# Strand, Loop and Helix: Worked Problems in Binding a DUF6503 Protein

## The target and its site

The target is a DUF6503 family protein from Bacteroidota, and the sequence shown may be only one domain of it. The binder is a minibinder of 89 residues.

Target sequence: MMQKLLDPGLNYEYLGEASFNEREYHTIKITFNQIGDKPTDIYQIYLNKETLLVDRFLFTVADKGVMDTPLLMEIKYEEIEGKLIPSHRRYKKSSWDANVIDAPWIEVKWSDIRFNNDLTIEDLEKSQ

Starting binder, the first incumbent: QRSYAVRQDVAEAGLTQREANRLAALNLEIAETVQDEGPEALRRMPRVEPDPPAPDRYRFRLGDLLVPLRIFEEDRVVVMDERVVRRPR

Computed backbone of the complex, before any changes:
Amino acid sequence: MMQKLLDPGLNYEYLGEASFNEREYHTIKITFNQIGDKPTDIYQIYLNKETLLVDRFLFTVADKGVMDTPLLMEIKYEEIEGKLIPSHRRYKKSSWDANVIDAPWIEVKWSDIRFNNDLTIEDLEKSQ
Amino acid sequence: QRSYAVRQDVAEAGLTQREANRLAALNLEIAETVQDEGPEALRRMPRVEPDPPAPDRYRFRLGDLLVPLRIFEEDRVVVMDERVVRRPR
């Protein structure tokens, strides 16, 4: 995803600063040029001012009609073989203010990166 | 009354961002179904494939993707520990 955010056809809007868990962020809204009649996804990324990493973002699932109640993704990075890898992520329903619902997080953990010949750090960096 | 968790142990490598977002929405739907109705309700979801490969495993259709999952009832967790498979068109 982050690499794809540099592609043509993206629209960027700076929404200002936000603070979560005593961390300060730049907030950026990302939309796509609409092609045809299909709705496109909306992203609202939080760029951590200290680390310069995106460790939180909101996103929609336009194909499924999830436009009013985005999902909040939170990301932890680990250094593996000299690269920062988003090895642990979690998400659930949220408002556009990143106020999450009272429900369990869905957890995503990449535990086999070093031992899976079908997955490389390069492959994981491309998939977002 | 304890919550059911949904966990994905395998990276989404090879999925487009749109496909990864659709998988996230499916996982949320699964989590809500299991929480509200129990894991047996997964068999009644529209996208589930019939004839599961094992009593504790299911496969869900998501466009041209096939999403395998496994249930650990004692731990109250649904796990995606196998890679998503892309079916030819």
């Amino acid at each position: 995803m982050m690499q794809k955010l540099l592609d043509p056809g993206l629209n960027y809007e700076y929404l200002g600063e936000a603070s979560f868990n005593e961390r300060e962020y730049h907030t950026i809204k990302i939309t796509f040029n609409q092609i045809g009649d299909k709705p496109t996804d909306i992203y609202q990324i939080y760029l951590n001012k200290e680390t310069l990493l995106v460790d939180r973002f909101l996103f929609t699932v336009a194909d499924k009609g999830v436009m009013d109640t985005p999902l909040l993704m939170e990301i932890k990075y680990e250094e593996i073989e000299g690269k920062l890898i988003p090895s642990h992520r979690r998400y659930k329903k949220s408002s556009w203010d990143a106020n999450v619902i009272d429900a369990p997080w869905i957890e995503v953990k990449w535990s086999d990166i070093r031992f899976n010949n079908d997955l490389t750090i390069e492959d994981l960096e491309k998939s977002q | 009354q304890r919550s059911y968790a949904v966990r994905q142990d395998v990276a989404e490598a090879g999925l487009t961002q749109r496909e990864a977002n659709r998988l996230a929405a499916l996982n949320l739907e699964i989590a809500e179904t299991v929480q509200d109705e129990g894991p047996e309700a997964l068999r009644r979801m529209p996208r589930v494939e019939p004839d599961p490969p094992a009593p504790d495993r299911y496969r869900f259709r998501l466009g041209d993707l096939l999403v395998p999952l496994r249930i650990f009832e004692e731990d109250r967790v649904v796990v995606m520990d196998e890679r998503v498979v892309r079916r030819p068109r």

The site on the target is mostly strand. Tyr43, Phe57, Phe59, Leu71, Tyr91 and Ile106 give it a greasy, aromatic character, and the stretch from Ile106 to Trp110 offers backbone for pairing. Charge lies around this: Asp41 and Asp63 are acidic, while Lys64, Arg89, Lys93 and Lys109 are basic.

Structures and outcomes here are all computed by a model; they are plausible, but no experiment has checked them.

## Strand 1, its loop and the first helix

Problem: Suppose someone swaps in Ala11 to Gln and Ala24 to Gly. Is the mutant an upgrade for binding? In the incumbent, Ala11, in the loop after strand 1, rests on the target's Trp110. Ala24, in helix 1, sits against the target's Phe59 and Tyr91.

Solution: No, a large downgrade is predicted, and the incumbent stays. The model finds no arrangement it trusts, so new contacts cannot be read. One inference is that the longer glutamine crowds Trp110, but the substitutions are not separated.

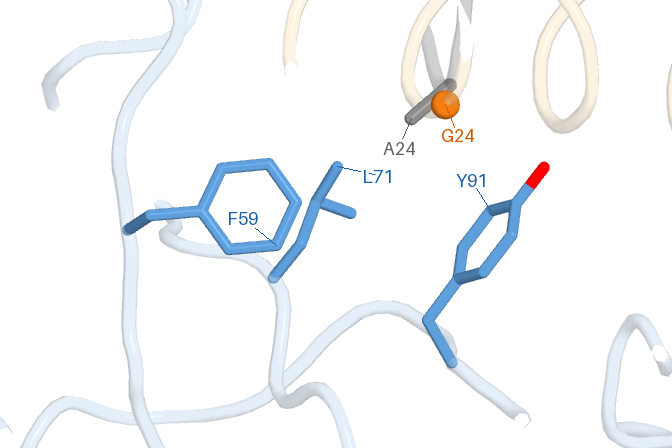
Close-up of Ala24 to Gly, with the old side chain in gray, the new one in orange and the target's Phe59, Leu71 and Tyr91 in blue. Only one of the repeated predictions is pictured each time, with dashes for its possible hydrogen bonds; the discussion ignores those that don't recur across predictions.

Problem: Is this binder improved by Gln8 to Asp together with Leu15 to Asn? Gln8, in strand 1, pairs backbone to backbone with the target's Glu107 and Lys109, and its side chain lies on Val108. Leu15, in the loop, only grazes the target's Ser127.

Solution: It appears not; predicted binding worsens greatly, and neither substitution is kept. No reliable placement emerges. Aspartate puts a charge where the neighbor is greasy Val108, a likely mismatch, though Asn15 may share the blame.

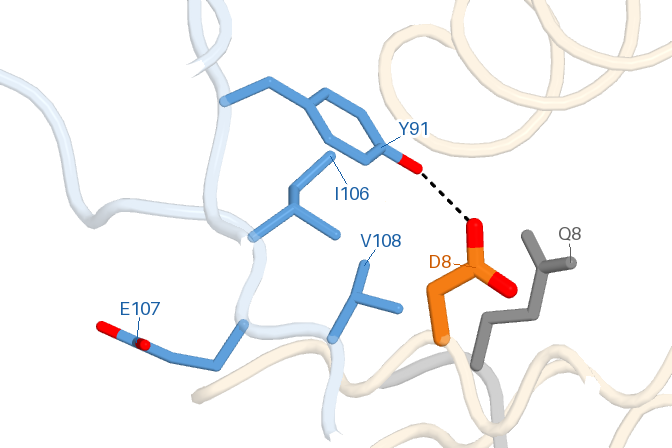
Close-up of Gln8 to Asp, with the target's Tyr91, Ile106, Glu107 and Val108.

Problem: Do Leu28 to Phe and Glu32 to Val push the binder's affinity up or down? Your opinion is welcome. Both residues sit in helix 1. Leu28 fills in against the target's Leu71 and Ile106, and Glu32 forms a salt bridge with the target's Lys93.

Solution: Down, and by a wide margin in the prediction; the incumbent stands. The mutant's pose is too uncertain to interpret. Valine cannot replace the salt bridge to Lys93, which is a probable cost, but the effect of the larger Phe28 is not isolated.

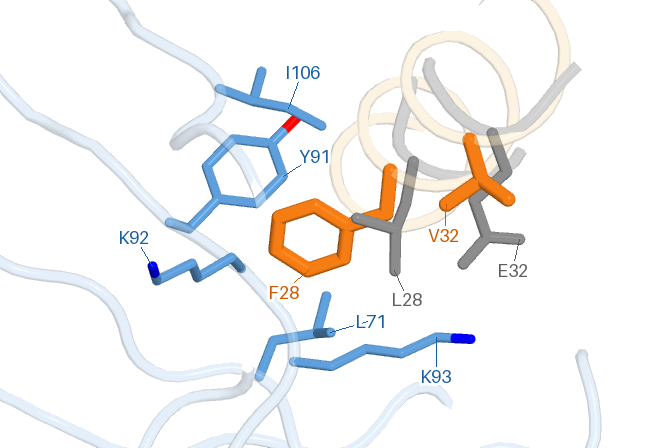
Close-up of Leu28 to Phe and Glu32 to Val, the mutant laid onto the earlier design's pose, with the target's Leu71, Tyr91, Lys92, Lys93 and Ile106.

## Along the first helix

Problem: Does the pair Asn21 to Val and Glu29 to Arg sacrifice binding strength? Asn21, in helix 1, hydrogen-bonds to the target's Asp41 and Tyr43 and touches Phe59 and Val61. Glu29, further along the helix, is only marginally near the target's Lys64.

Solution: No, predicted strength is about the same, so the incumbent is retained. The binder is modelled in a different pose: Val21 now meets the target's Tyr12, Tyr14 and Ile28, and Arg29 lies against Leu5. Greasy contacts perhaps make up for the lost hydrogen bonds, but at another location.

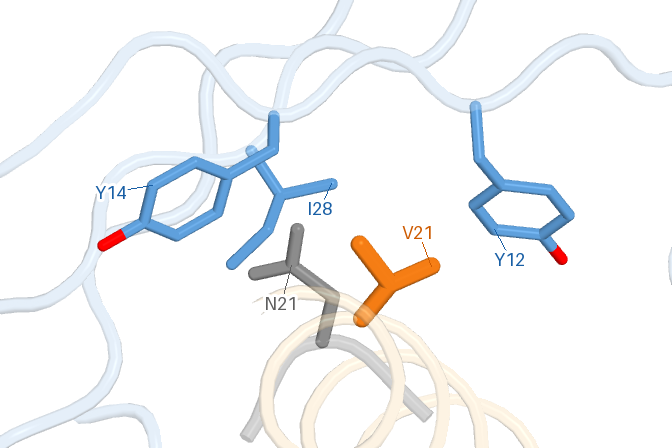
Close-up of Asn21 to Val, the old binder laid onto the new pose, with the target's Tyr12, Tyr14 and Ile28.

Problem: Do Gln17 to Pro and Asn27 to Gln do anything to binding at all? Gln17, near the start of helix 1, covers the target's Met1 and Tyr43. Asn27, midway along, hydrogen-bonds to the target's Tyr91 and touches Ile106.

Solution: Yes, they are predicted to weaken it severely, and neither is carried forward. The model cannot place this mutant with confidence. Proline fits poorly inside most helices, so it is a reasonable suspect, but the longer Gln27 is not cleared.

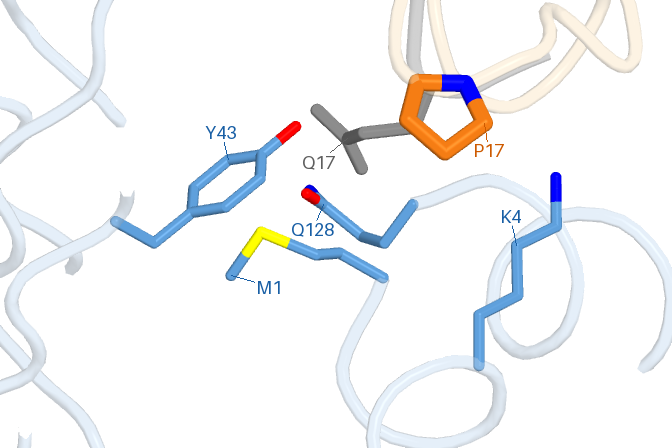
Close-up of Gln17 to Pro, the mutant laid onto the earlier design's pose, with the target's Met1, Lys4, Tyr43 and Gln128.

## Back and forth between strand 1 and the helix

Problem: Does the Asp9 to Tyr mutant show enhanced affinity over the incumbent? Asp9, in strand 1, makes only slight contact with the target's Lys109, Trp110 and Ser111.

Solution: No, it is predicted to be diminished, plainly though not drastically. The incumbent is unchanged. No dependable pose shows where Tyr9 goes. As this substitution stands alone, the loss belongs to it; the likely reason is that a bulky ring replaces a small acid close to Lys109.

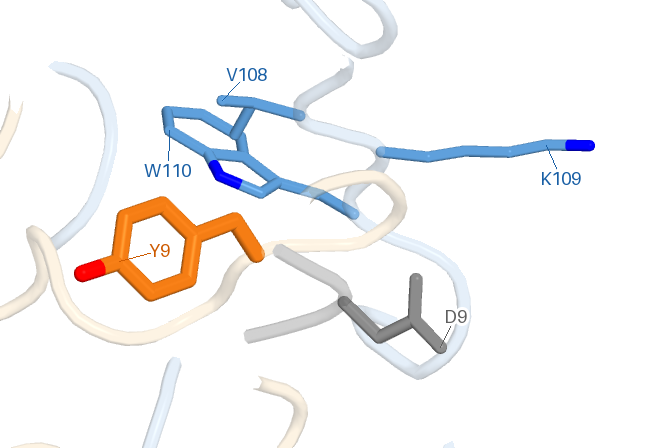
Close-up of Asp9 to Tyr, the mutant laid onto the earlier design's pose, with the target's Val108, Lys109 and Trp110.

Problem: Suppose someone puts in Gln17 to Asn and Ala31 to Asn. Is that an upgrade? Gln17 lies over the target's Met1 and Tyr43, while Ala31, also in helix 1, has no steady contact with the target.

Solution: No, a steep downgrade is predicted, and both substitutions are dropped. Again the interface is not resolved well enough to read. Asparagine keeps glutamine's polarity but is shorter, so it may reach Tyr43 less well; Asn31 could contribute too.

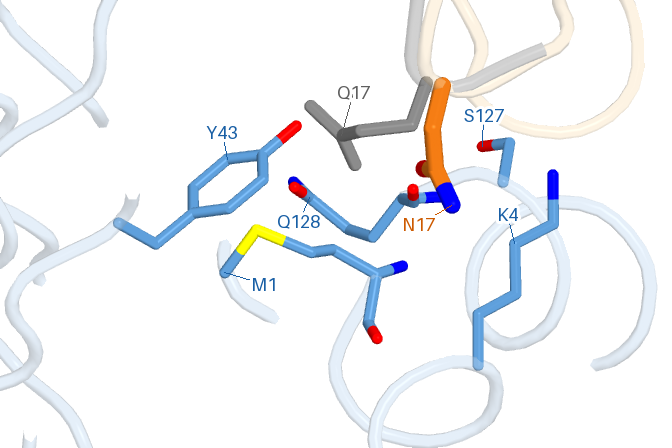
Close-up of Gln17 to Asn, the mutant laid onto the earlier design's pose, with the target's Met1, Lys4, Tyr43, Ser127 and Gln128.

Problem: Is this binder improved by Gln8 to Lys alone? Gln8 still pairs through its backbone with the target's Glu107 and Lys109, its side chain on Val108.

Solution: It appears not; the prediction is far worse, and Gln8 remains. The mutant has no pose worth trusting. With nothing else changed, the loss is lysine's. A charge beside Val108 seems unwelcome, which is consistent with the aspartate mutant.

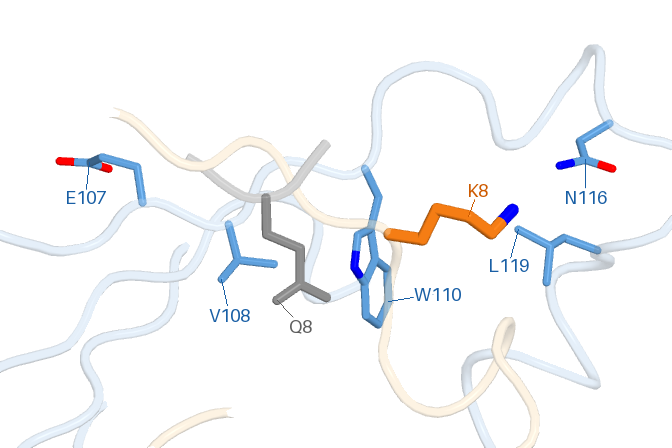
Close-up of Gln8 to Lys, the mutant laid onto the earlier design's pose, with the target's Glu107, Val108, Trp110, Asn116 and Leu119.

Problem: Would you say that Ala5 to Leu and Gln35 to Glu push affinity up or down? Ala5 is in strand 1 and Gln35 in helix 1. Neither has a steady contact with the target.

Solution: Up, the model expects, by a plain margin. Both substitutions are carried forward, and this mutant becomes the incumbent. Yet Leu5 and Glu35 also lack steady target contacts, so the interface does not explain the gain, nor does it show which substitution matters.

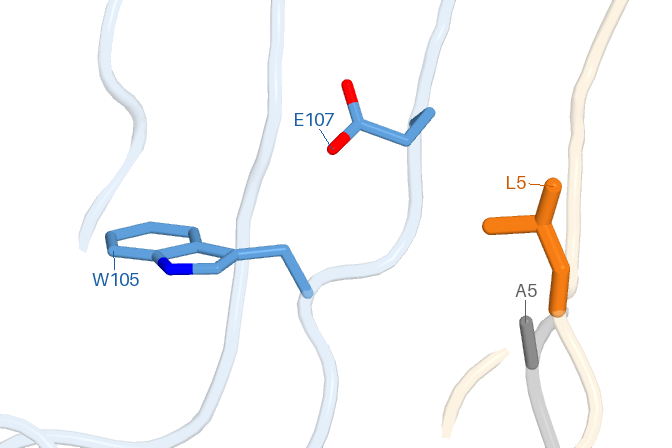
Close-up of Ala5 to Leu, with the target's Trp105 and Glu107.

## The loop beside Trp110

Problem: Does the mutant with Val10 to Ala and Pro68 to Ala sacrifice binding strength? Val10, in the loop after strand 1, lightly touches the target's Lys109. Pro68, in strand 3, is away from the target.

Solution: Yes, much of it, by prediction, and the incumbent holds. The pose shifts. Ala10 gains a backbone pairing with Lys109 and contact with Trp110, and the binder's Gln8 reaches the target's Tyr91. In exchange, Val6 loses its backbone bond to Glu107, and Ala11 leaves Trp110. Those losses may outweigh the gains, but the contacts alone do not account for so large a drop.

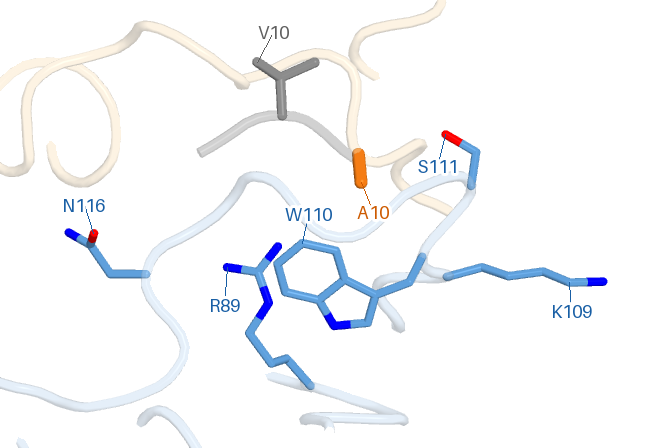
Close-up of Val10 to Ala, with the target's Arg89, Lys109, Trp110, Ser111 and Asn116.

Problem: Do Ala11 to Lys and Leu28 to Ala do anything to binding? Ala11 rests on the target's Trp110. Leu28 now touches Tyr91 as well as Leu71 and Ile106.

Solution: Yes, they are predicted to weaken it heavily; neither is adopted. The mutant's placement is unsettled. Alanine at 28 gives up greasy surface that Leu71 and Ile106 could use, a likely loss, while Lys11 adds bulk near Trp110. The two are not separated.

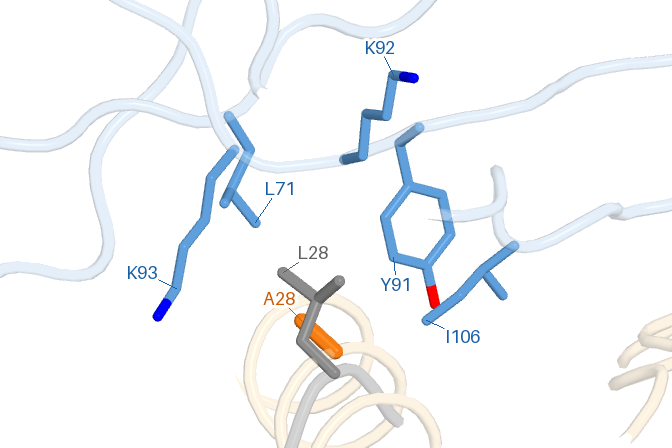
Close-up of Leu28 to Ala, the mutant laid onto the earlier design's pose, with the target's Leu71, Tyr91, Lys92, Lys93 and Ile106.

Problem: Does the mutant with Ala11 to Arg and Asn21 to Arg show enhanced affinity over the incumbent? Ala11 sits by the target's Trp110; Asn21 hydrogen-bonds to Asp41 and Tyr43 and touches Phe59 and Val61.

Solution: No, it is predicted to be far weaker, and the incumbent survives. No firm pose is available. Arg21 might have been attracted to Asp41, but two long side chains replace two compact ones, and size is the likelier problem.

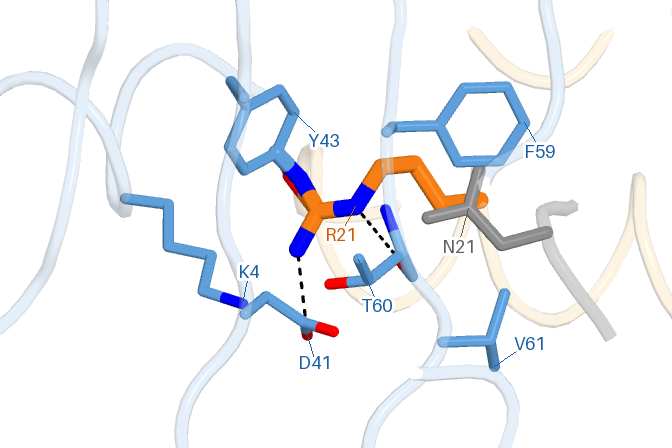
Close-up of Asn21 to Arg, with the target's Lys4, Asp41, Tyr43, Phe59, Thr60 and Val61.

## Greasy and aromatic choices

Problem: Suppose Gln8 to Leu and Asp9 to Val go in together. Is this an upgrade? Gln8 pairs with Glu107 and Lys109 and covers Val108; Asp9 makes slight contact with Lys109, Trp110 and Ser111.

Solution: No, a large downgrade is predicted, and neither is kept. The contacts cannot be read with confidence. Leucine should suit Val108, so avoiding charge is not the whole story at position 8; glutamine's uncharged polarity may matter too. Val9 confounds the result.

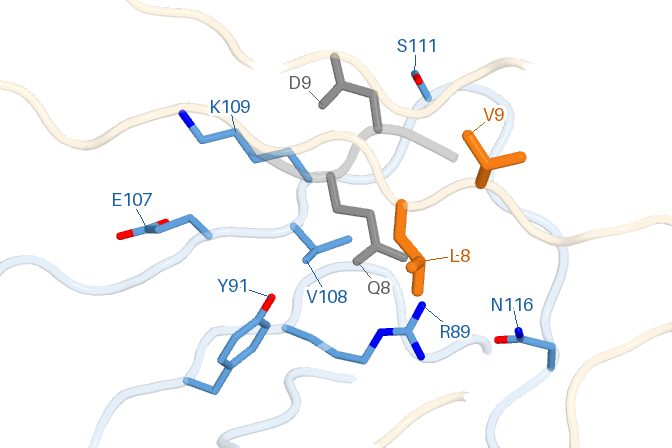
Close-up of Gln8 to Leu and Asp9 to Val, with the target's Arg89, Tyr91, Glu107, Val108, Lys109, Ser111 and Asn116.

Problem: Is the binder improved by Gln8 to Leu with Asn21 to Tyr? Gln8 has the same strand contacts as before, and Asn21 the same hydrogen bonds to Asp41 and Tyr43.

Solution: It appears not; predicted binding falls sharply, and the incumbent stays. The model commits to no clear pose. Tyrosine is much larger than asparagine and may not fit near Phe59 and Val61, but Leu8 is an equal suspect.

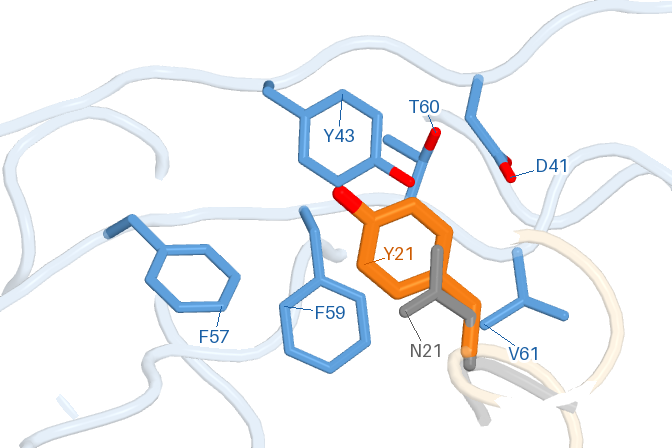
Close-up of Asn21 to Tyr, the mutant laid onto the earlier design's pose, with the target's Asp41, Tyr43, Phe57, Phe59, Thr60 and Val61.

## The scaffold and the start of strand 1

Problem: Which way do Pro39 to Ala and Pro68 to Ala push affinity, up or down? Pro39 is in helix 2 and Pro68 in strand 3, and neither steadily touches the target.

Solution: Up, plainly, in the prediction. Both are carried forward in a new incumbent. The alanines still make no target contact, but the pose shifts: Gln1 reaches Pro104, Tyr4 pairs through its backbone with Glu107, and Leu5 touches Glu107. Val6 leaves Ile106, Gln8 loses its backbone bond to Glu107, and Ala11 leaves Trp110. Alanine constrains a backbone less than proline, which may permit the shift.

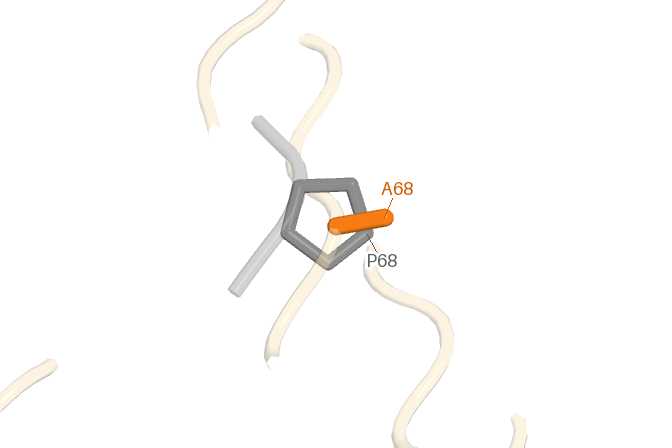
Close-up of Pro68 to Ala, where no target residue is close enough to be drawn.

Problem: Does Tyr4 to Val sacrifice binding strength? Tyr4, in strand 1, holds the target's Glu107 through its backbone.

Solution: No, predicted strength improves plainly, and Val4 is carried forward. The backbone pairing survives, and Val4 now touches Ile106. Elsewhere, the binder's Arg22 gains a salt bridge with the target's Asp41. Greasy valine against greasy isoleucine is a sensible match, and with a single substitution the gain is its own.

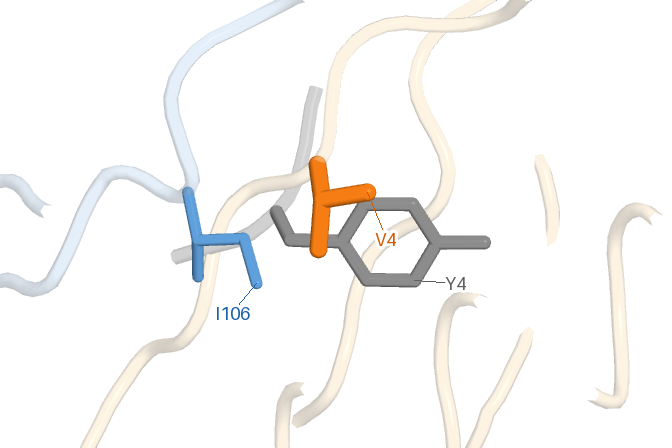
Close-up of Tyr4 to Val, with the target's Ile106.

## What this target wants from a binder

The last incumbent, carrying Val4, Leu5, Glu35, Ala39 and Ala68, is the best design overall, and is predicted to bind far better than the starting one.

Final binder: QRSVLVRQDVAEAGLTQREANRLAALNLEIAETVEDEGAEALRRMPRVEPDPPAPDRYRFRLGDLLVALRIFEEDRVVVMDERVVRRPR

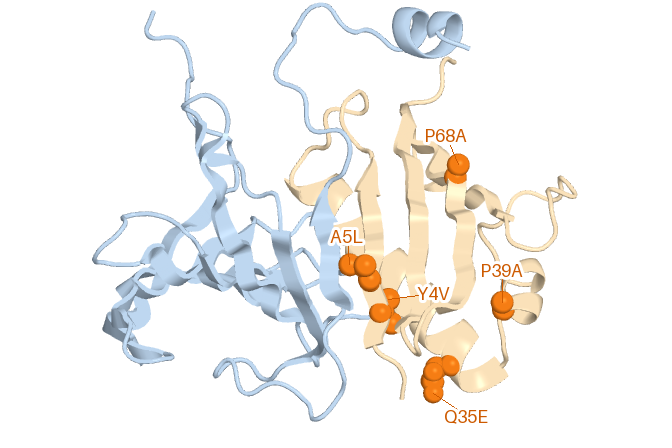
The whole final complex, with the target in pale blue, the binder in pale orange, and the side chains that differ from the start as orange spheres.

The predictions favor a strand that pairs with the target's backbone from Glu107 to Ser111. Position 4 favors a compact greasy residue over Ile106. Position 8 favors glutamine: lysine fails alone, while aspartate and leucine fail only in company. Position 9 prefers aspartate to tyrosine, even though the final model places it near the target's Asp112. Near Trp110, valine at 10 and small alanine at 11 are the safer choices, since every larger residue tried at 11 belongs to a failing pair.

On helix 1, position 28 favors leucine against Leu71 and Ile106; both a larger and a smaller residue accompany losses. Arg18 and Arg22 suit the acidic Asp41 and Asp63, and Glu32 suits Lys93. Gln17 and Asn21 serve Tyr43, although valine at 21 is tolerated alongside Arg29 in another pose.

What to avoid, then, is charge at position 8, bulk at 9 and probably at 11, and probably proline within the helix. Away from the interface, replacing both Pro39 and Pro68 is favored, as is pairing Leu5 with Glu35, but neither pair reveals which member does the work.